# Antibody variants against a bacterial carrier domain-containing protein

The target is a bacterial carrier domain-containing protein, whose residues carry no prefix: MDMKDQNILDVVSASVRTTLGLRDNEPVRPDQLLFYDFAFTSMDMLDLMFRMEEHFKIMIPEETLYGLAKGDLAENEFANEGVLTTTGRERLMSLLHDSPREIFPERIHVKTFPRYCTVGAMVRLVEHQITIKEQVRCSS

The starting Fv has heavy (H:) and light (L:) chains, each numbered sequentially: VH: QVQLQESGAGLVKPSETLSLTCGVAGGSISSGTWSWIRQPPGKGLEWIGEIFLFGLTDYNPSLKSRVTISVDTSKSQFSLKLSSVTAADTAVYYCARSGDWWFGSDYFRYWGQGTLVTVSS VL: DIQMTQSPSILSASVGDRVTITCRASQSIRNKVAWYQQKPGKAPTLVIYDASYLHSGVPSRFSGTESGTEFTLTISSLQPDDFATYYCQQYYDPEITFGQGTKLEIK

In silico complex, binder last:
Amino acid sequence: MDMKDQNILDVVSASVRTTLGLRDNEPVRPDQLLFYDFAFTSMDMLDLMFRMEEHFKIMIPEETLYGLAKGDLAENEFANEGVLTTTGRERLMSLLHDSPREIFPERIHVKTFPRYCTVGAMVRLVEHQITIKEQVRCSS
Amino acid sequence: QVQLQESGAGLVKPSETLSLTCGVAGGSISSGTWSWIRQPPGKGLEWIGEIFLFGLTDYNPSLKSRVTISVDTSKSQFSLKLSSVTAADTAVYYCARSGDWWFGSDYFRYWGQGTLVTVSS
Amino acid sequence: DIQMTQSPSILSASVGDRVTITCRASQSIRNKVAWYQQKPGKAPTLVIYDASYLHSGVPSRFSGTESGTEFTLTISSLQPDDFATYYCQQYYDPEITFGQGTKLEIK
């Protein structure tokens, strides 16, 4: 992990502690799952995302994770009636490469994507949104 | 505080299409998950389906072939169409909101007051 | 799909009683259970979420517990306002399902 990613990780980790009311020295590791290891609720995720947006001065729209997983695939190449195709499942697992393979069920509904996110995935999501903001600023 | 209100015809003939609209006030319809739930008189609650993520839909498998849920963001409304109705579709219909963020399955914090739709010849 | 089996169907009780309503899930659903109260002619209102957390404004006589796949709603000292029908809901699986309801009526 490079220095920029370590700085983002420190902020994300501190924000996870604050969201959950953990002690300042409670370990928060990149490989821990928000849903399965920390039992995040929808409100916990909302709180975490707002903290990241405020700290880094970025936007993280609700659809960001879906859009990153889908990429340039046509809608029917990615999912059918909300359930990922084989290709769509491989795309999500590739995006979330640090999540244990065994947590991904054979049938993945698009509503459940956040369940498979680690702390590290949040770091990468934040880094992606910072990069997009910097590219827009430079091109204007 | 989100406010939801159902509207539409209260009487529908068998084999026709039930059509309802839910007006949304006090919040943005462009985020969250917007659901329809029904309750036959004297019976329990049945989830019909919902619309989420810019128009993706998810329907109860038992109703899926007859259900369409759509959103009109310019009017702050979402709607239900249930085709080929029978007397078994007589129920109070509720619109509801779940999920403010990223988790698709959630509990329903906001409910409309419900509207009775009767299917009768 | 995940079935929620709610019991009893009808519960008769008096003001001041302690009552317990149970839902059993057909599989593990973690704590993803909500409880609703519904009075005649009204929409359901949220009582409990995540199996044990009181929704804002709900009296502290209401509580929820979980043990494995069994979930309970308890009212420690029944008040006149508590006579209603109660529903559990699972939200672990994207196909939302409800228990069939428990009518809590005056004895």

All structures here are predicted, and every shift in binding is computed from them rather than measured.

## 1. H:L56Y and H:F103Q

Take H:L56Y with H:F103Q: predicted binding stays about the same, so the starting design remains the baseline. The tyrosine adds a hydrogen bond to Y66 and reaches A79, G82 and V110. The glutamine gives up the ring's broad contact with F35, F40, T41, M45 and P114, settling against S42 and L46. Gains and losses may cancel.

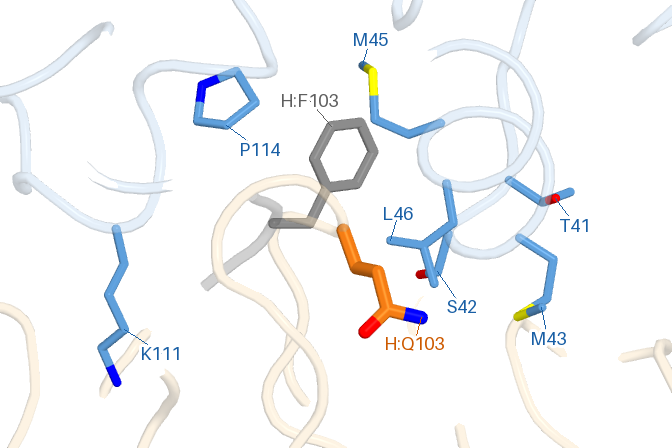
H:F103Q near S42, M45 and L46, with the old side chain gray, the new one orange and target residues blue. In every panel, a dashed line is a polar contact in that particular model; the description keeps to bonds found in a majority of the models.

## 2. H:F103T

The H:F103T variant is a better predicted binder and becomes the baseline. Threonine touches just M45 and L46, while the neighbouring H:D100 and the backbone of H:W101 pick up E62. A small side chain here probably lets CDR-H3 seat more favorably.

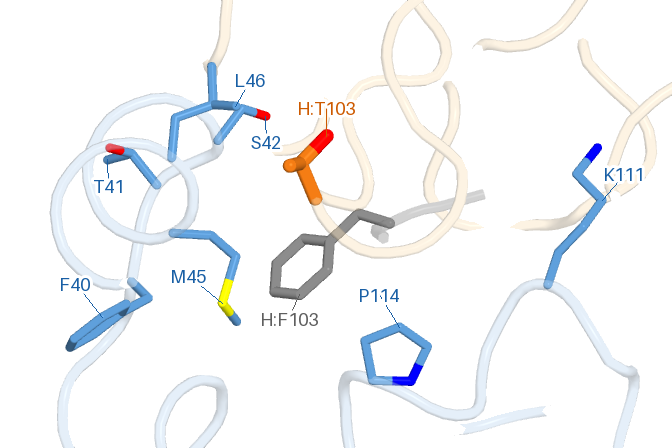
H:F103T with target residues S42, M45, L46 and P114.

## 3. H:T103L, H:S105Q and L:Y92W

Should the binder carry H:T103L, H:S105Q and L:Y92W, its affinity is expected to fall, so the baseline stands. Leucine keeps M45 but loses L46, glutamine only grazes S42 and L46, and tryptophan trades F35 for Y36. CDR-H2 also loses packing against V110, E62 and K111, suggesting that the combined bulk disturbs the fit.

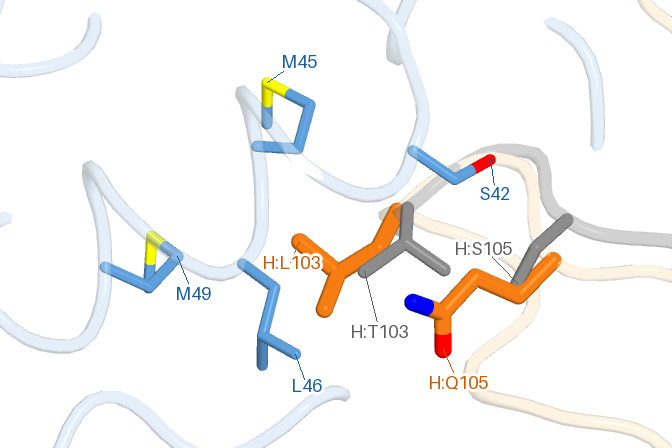
H:T103L and H:S105Q with target residues S42, M45 and L46.

## 4. H:E50F, H:L53N and H:L56N

Set against the baseline, the variant with H:E50F, H:L53N and H:L56N is a far weaker predicted binder and is dropped. K111 loses its salt bridges to both H:E50 and H:D58. H:N53 only brushes E63 and Y66, where leucine sat snugly. New polar contacts, including a hydrogen bond from H:N56 to Y66, apparently cannot repay the lost charge pairing and packing.

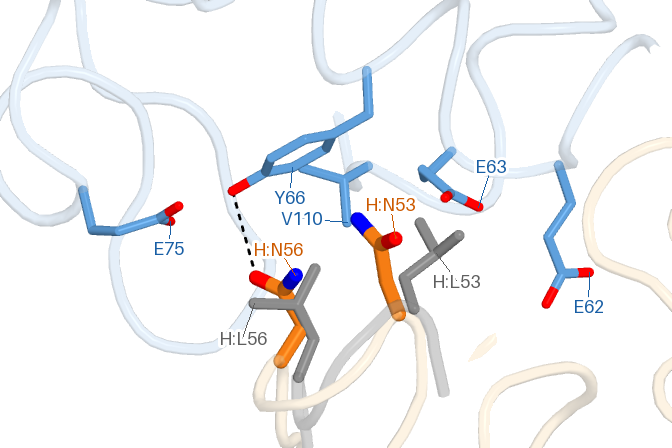
H:L53N and H:L56N with target residues E62, E63 and Y66.

## 5. L:R30I and L:D50H

With L:R30I and L:D50H, modelled binding drops sharply, and neither is kept. In the baseline, L:R30 lies against F35 and Y36 and hydrogen-bonds to the F35 backbone, while L:D50 bonds to the backbone and side chain of S42. Losing these polar anchors is a plausible cause, but the variant cannot be placed reliably, so its contacts are unknown.

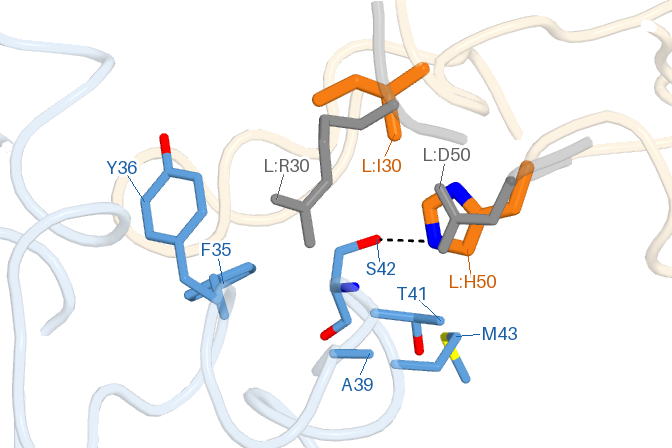
L:D50H and L:R30I with target residues F35, Y36 and S42.

## 6. H:F54G and H:W102M

H:F54G plus H:W102M: predicted binding improves, and this becomes the baseline. Glycine gives up the contact with E63. Methionine stays in the largely hydrophobic pocket around M49, L65 and M122, losing I60 and L125 but reaching P114. A flexible chain may suit that pocket better than a rigid indole, although neither change is tested alone.

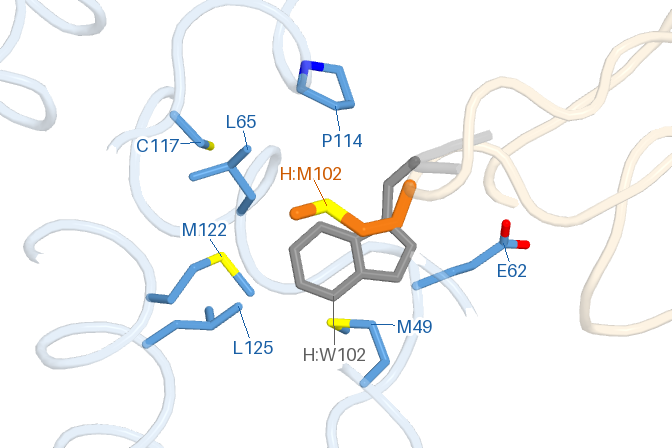
H:W102M with target residues M49, L65, P114 and M122.

## 7. H:W101Q, H:M102I and L:Y92R

Now consider H:W101Q, H:M102I and L:Y92R. Together they badly hurt predicted binding and are discarded. No trustworthy pose emerges, so we can only look at what is replaced. H:W101 spreads across E62, L65, Y66, F113 and P114 and hydrogen-bonds to the V110 backbone, H:M102 occupies the adjoining pocket, and L:Y92 rests on F35 and R115. The replacements probably cannot reproduce that packing.

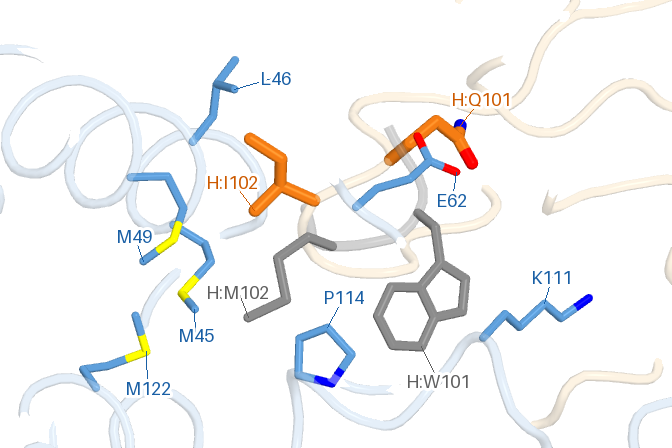
H:M102I and H:W101Q with target residues M49, E62 and P114.

## 8. H:D106F

The H:D106F variant is predicted to bind about as well as the baseline, which stays. A salt bridge to K111 becomes a packing contact, L:P94 gains T112, and H:M102 loses M49. This charge seems dispensable, perhaps because H:E50 and H:D58 still pair with the lysine.

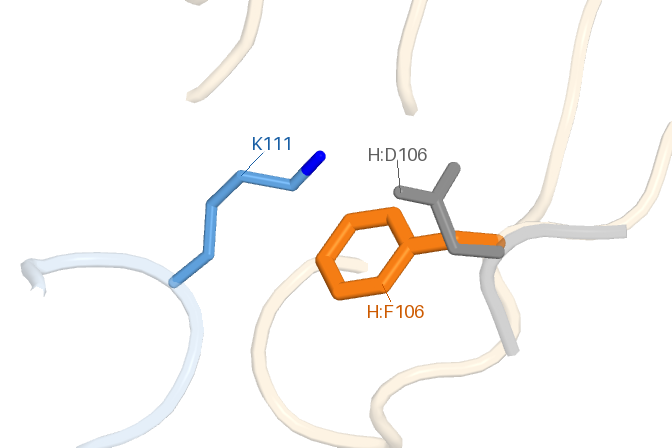
H:D106F with target residue K111.

## 9. H:L56I, H:G104L and H:S105A

Give the binder H:L56I, H:G104L and H:S105A, and its computed affinity rises, making this the baseline. Isoleucine keeps Y66, and alanine skims S42 as serine did. H:L104 meets F35, P114 and R115, where glycine had no stable contact, and L:Y92 gains a hydrogen bond to R115. The added nonpolar packing is a plausible explanation, though the leucine's contribution is not isolated.

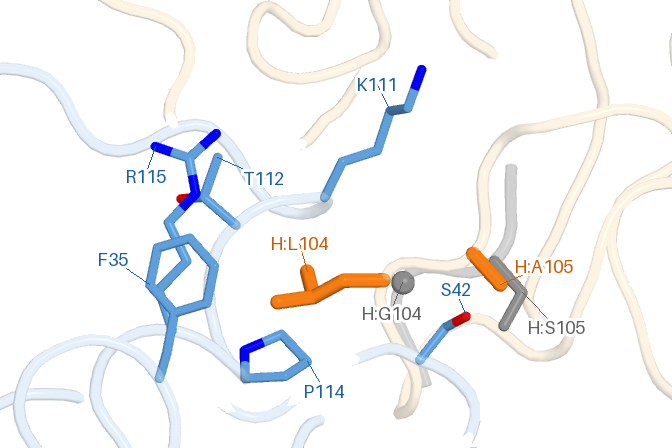
H:G104L and H:S105A with target residues F35, S42, P114 and R115.

## 10. H:W101F, L:D50H and L:P94Q

Compared with the baseline, the variant with H:W101F, L:D50H and L:P94Q is predicted to bind far more weakly and is set aside. Its pose is too uncertain to read. Phenylalanine lacks the indole NH that can bond to the V110 backbone, histidine removes the carboxylate facing S42, and glutamine replaces a rigid proline beside H109 and K111. Any of these could matter.

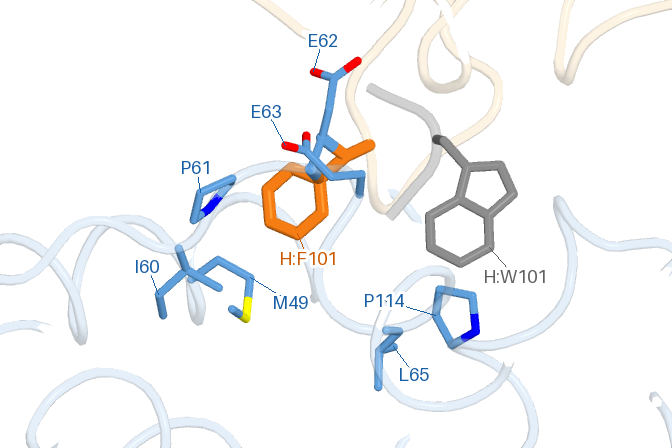
H:W101F with target residues E62, L65 and P114.

## 11. H:D100P, L:K32Y and L:V33L

With H:D100P, L:K32Y and L:V33L, modelled binding holds roughly steady, and the baseline is unchanged. Proline removes a negative charge close to E62 but hardly touches the target. L:Y32 makes less contact with F35 than lysine did, L:R30 and L:Y92 lose their packing there, and L:L33, like the valine, has no stable contact. Relieved repulsion may offset the looser packing.

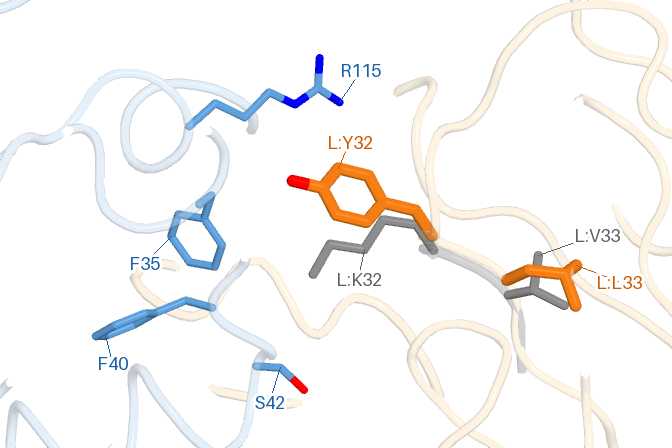
L:K32Y and L:V33L with target residues F35 and R115.

## 12. H:D100N

H:D100N alone: predicted binding is about level with the baseline, so it is not carried forward. Asparagine still lies against E62 without the like charge, while H:M102 loses its E62 contact. The apparent repulsion either costs little or is relieved only at the price of packing.

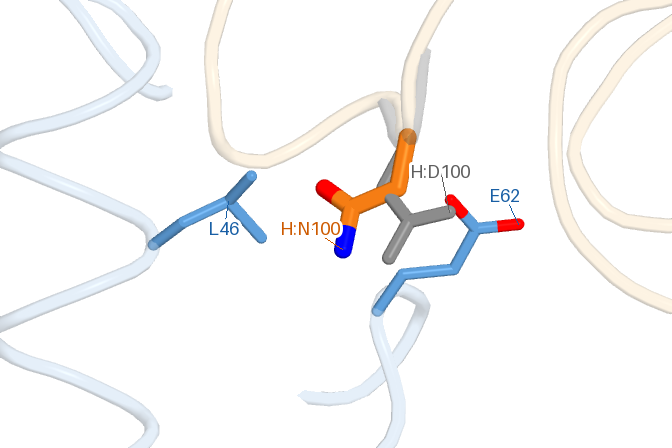
H:D100N with target residues L46 and E62.

## 13. H:G32K, L:D50K and L:Y92H

Next come H:G32K, L:D50K and L:Y92H, which greatly weaken predicted binding and are dropped. H:K32 loses glycine's backbone hydrogen bond to E62. L:K50 bonds to the backbone of A39 and F40 instead of S42. L:H92 retains the backbone bond to R115 but none of tyrosine's other contacts with F35, Y36 and R115. Several anchors go at once, so the blame cannot be divided.

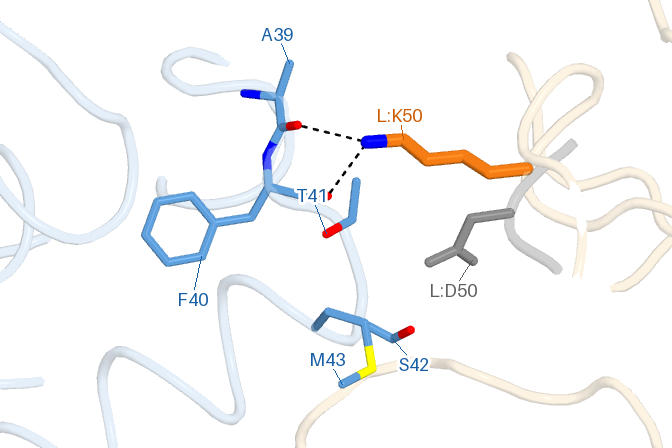
L:D50K with target residues A39, F40, T41 and S42.

## 14. H:D58N and H:D100F

The variant with H:D58N and H:D100F is about as good a predicted binder as the baseline, which stays. Asparagine gives up a salt bridge to K111, but H:E50 and H:W101 close in on that lysine. Phenylalanine removes the like charge near E62 and reaches L46. Again, K111 seems able to spare an acidic partner while others remain.

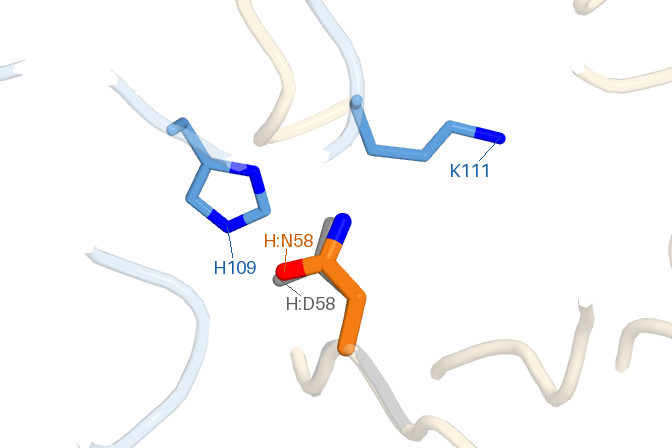
H:D58N with target residues H109 and K111.

## 15. H:T103W and L:R30I

If the binder carries H:T103W and L:R30I, its expected affinity falls steeply, and neither is kept. Isoleucine preserves contact with F35 and Y36. The pose shifts, however, with tryptophan lying against E62, E63, Y66, V110 and P114 rather than M45 and L46, and H:G32 loses its bond to E62. The indole may be too large for threonine's site.

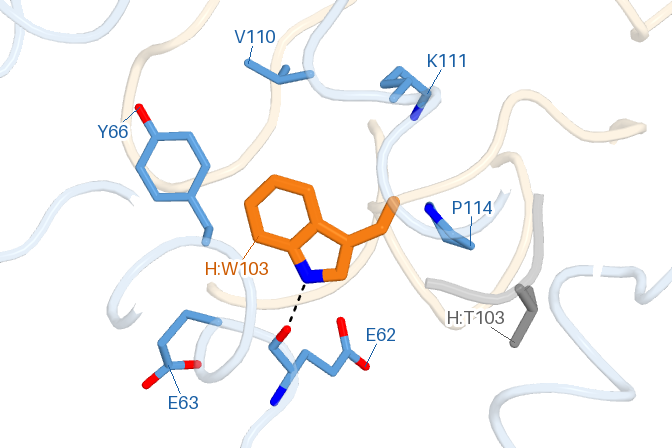
H:T103W near E62, Y66 and P114, with the old binder laid onto the new pose.

## 16. H:L53Y, H:M102I and H:T103L

Against the baseline, the variant with H:L53Y, H:M102I and H:T103L is a much weaker predicted binder and is discarded. Again the pose shifts: H:I102 leaves L65, P114 and M122, while H:L103 moves onto L65 and P114. H:Y53 loses E62, and the salt bridge from H:D58 to K111 breaks. CDR-H3 appears to have slipped out of register.

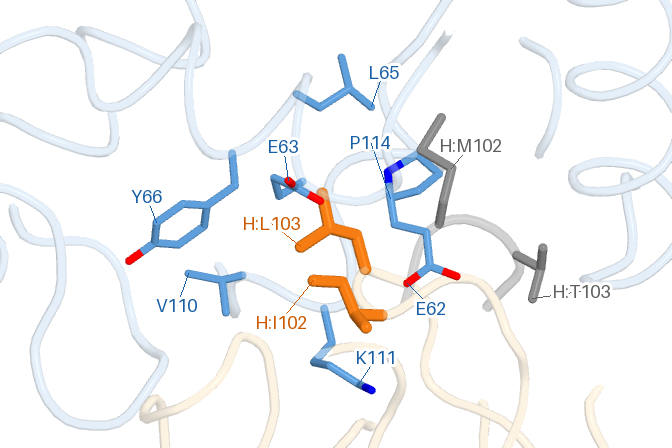
H:M102I and H:T103L near E62, L65 and P114, with the old binder laid onto the new pose.

## The resulting design and what the target wants

The best design is variant 9, carrying H:F54G, H:L56I, H:W102M, H:F103T, H:G104L and H:S105A. It is predicted to bind far better than the start, with a confidently modelled interface.

Its sequence is: VH: QVQLQESGAGLVKPSETLSLTCGVAGGSISSGTWSWIRQPPGKGLEWIGEIFLGGITDYNPSLKSRVTISVDTSKSQFSLKLSSVTAADTAVYYCARSGDWMTLADYFRYWGQGTLVTVSS VL: DIQMTQSPSILSASVGDRVTITCRASQSIRNKVAWYQQKPGKAPTLVIYDASYLHSGVPSRFSGTESGTEFTLTISSLQPDDFATYYCQQYYDPEITFGQGTKLEIK

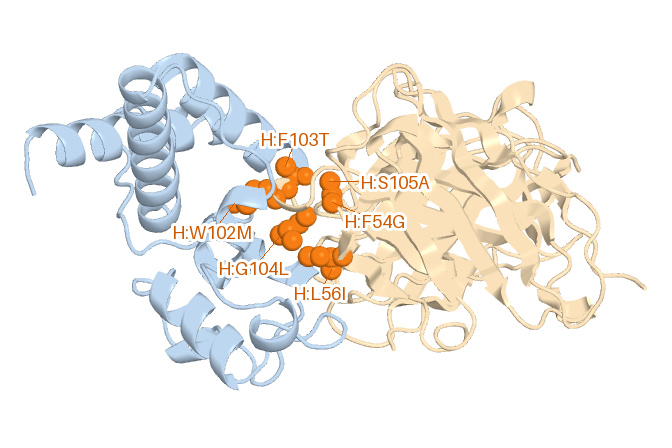
The whole final complex, with the target pale blue, the binder pale orange and side chains that differ from the start as orange spheres.

The predictions favor a CDR-H3 with well-matched side-chain sizes: broad, aromatic H:W101 over L65, Y66 and F113, flexible H:M102 toward M122, small H:T103 against M45 and L46, and aliphatic H:L104 on F35 and P114. Only the threonine's benefit is isolated.

Around that loop, they favor nonpolar H:L53 and H:I56 on Y66, the H:G32 backbone at E62, and acidic partners for K111 among H:E50, H:D58 and H:D106. On the light chain, they favor the L:D50 carboxylate at S42 and the L:Y92 phenol at F35, Y36 and R115. H:D100 tolerates quite different side chains, without gain.

They argue against bulk in place of H:T103, stripping several salt bridges from K111, and replacing H:W101, L:D50 or L:Y92, though each of these warnings rests on variants with several changes.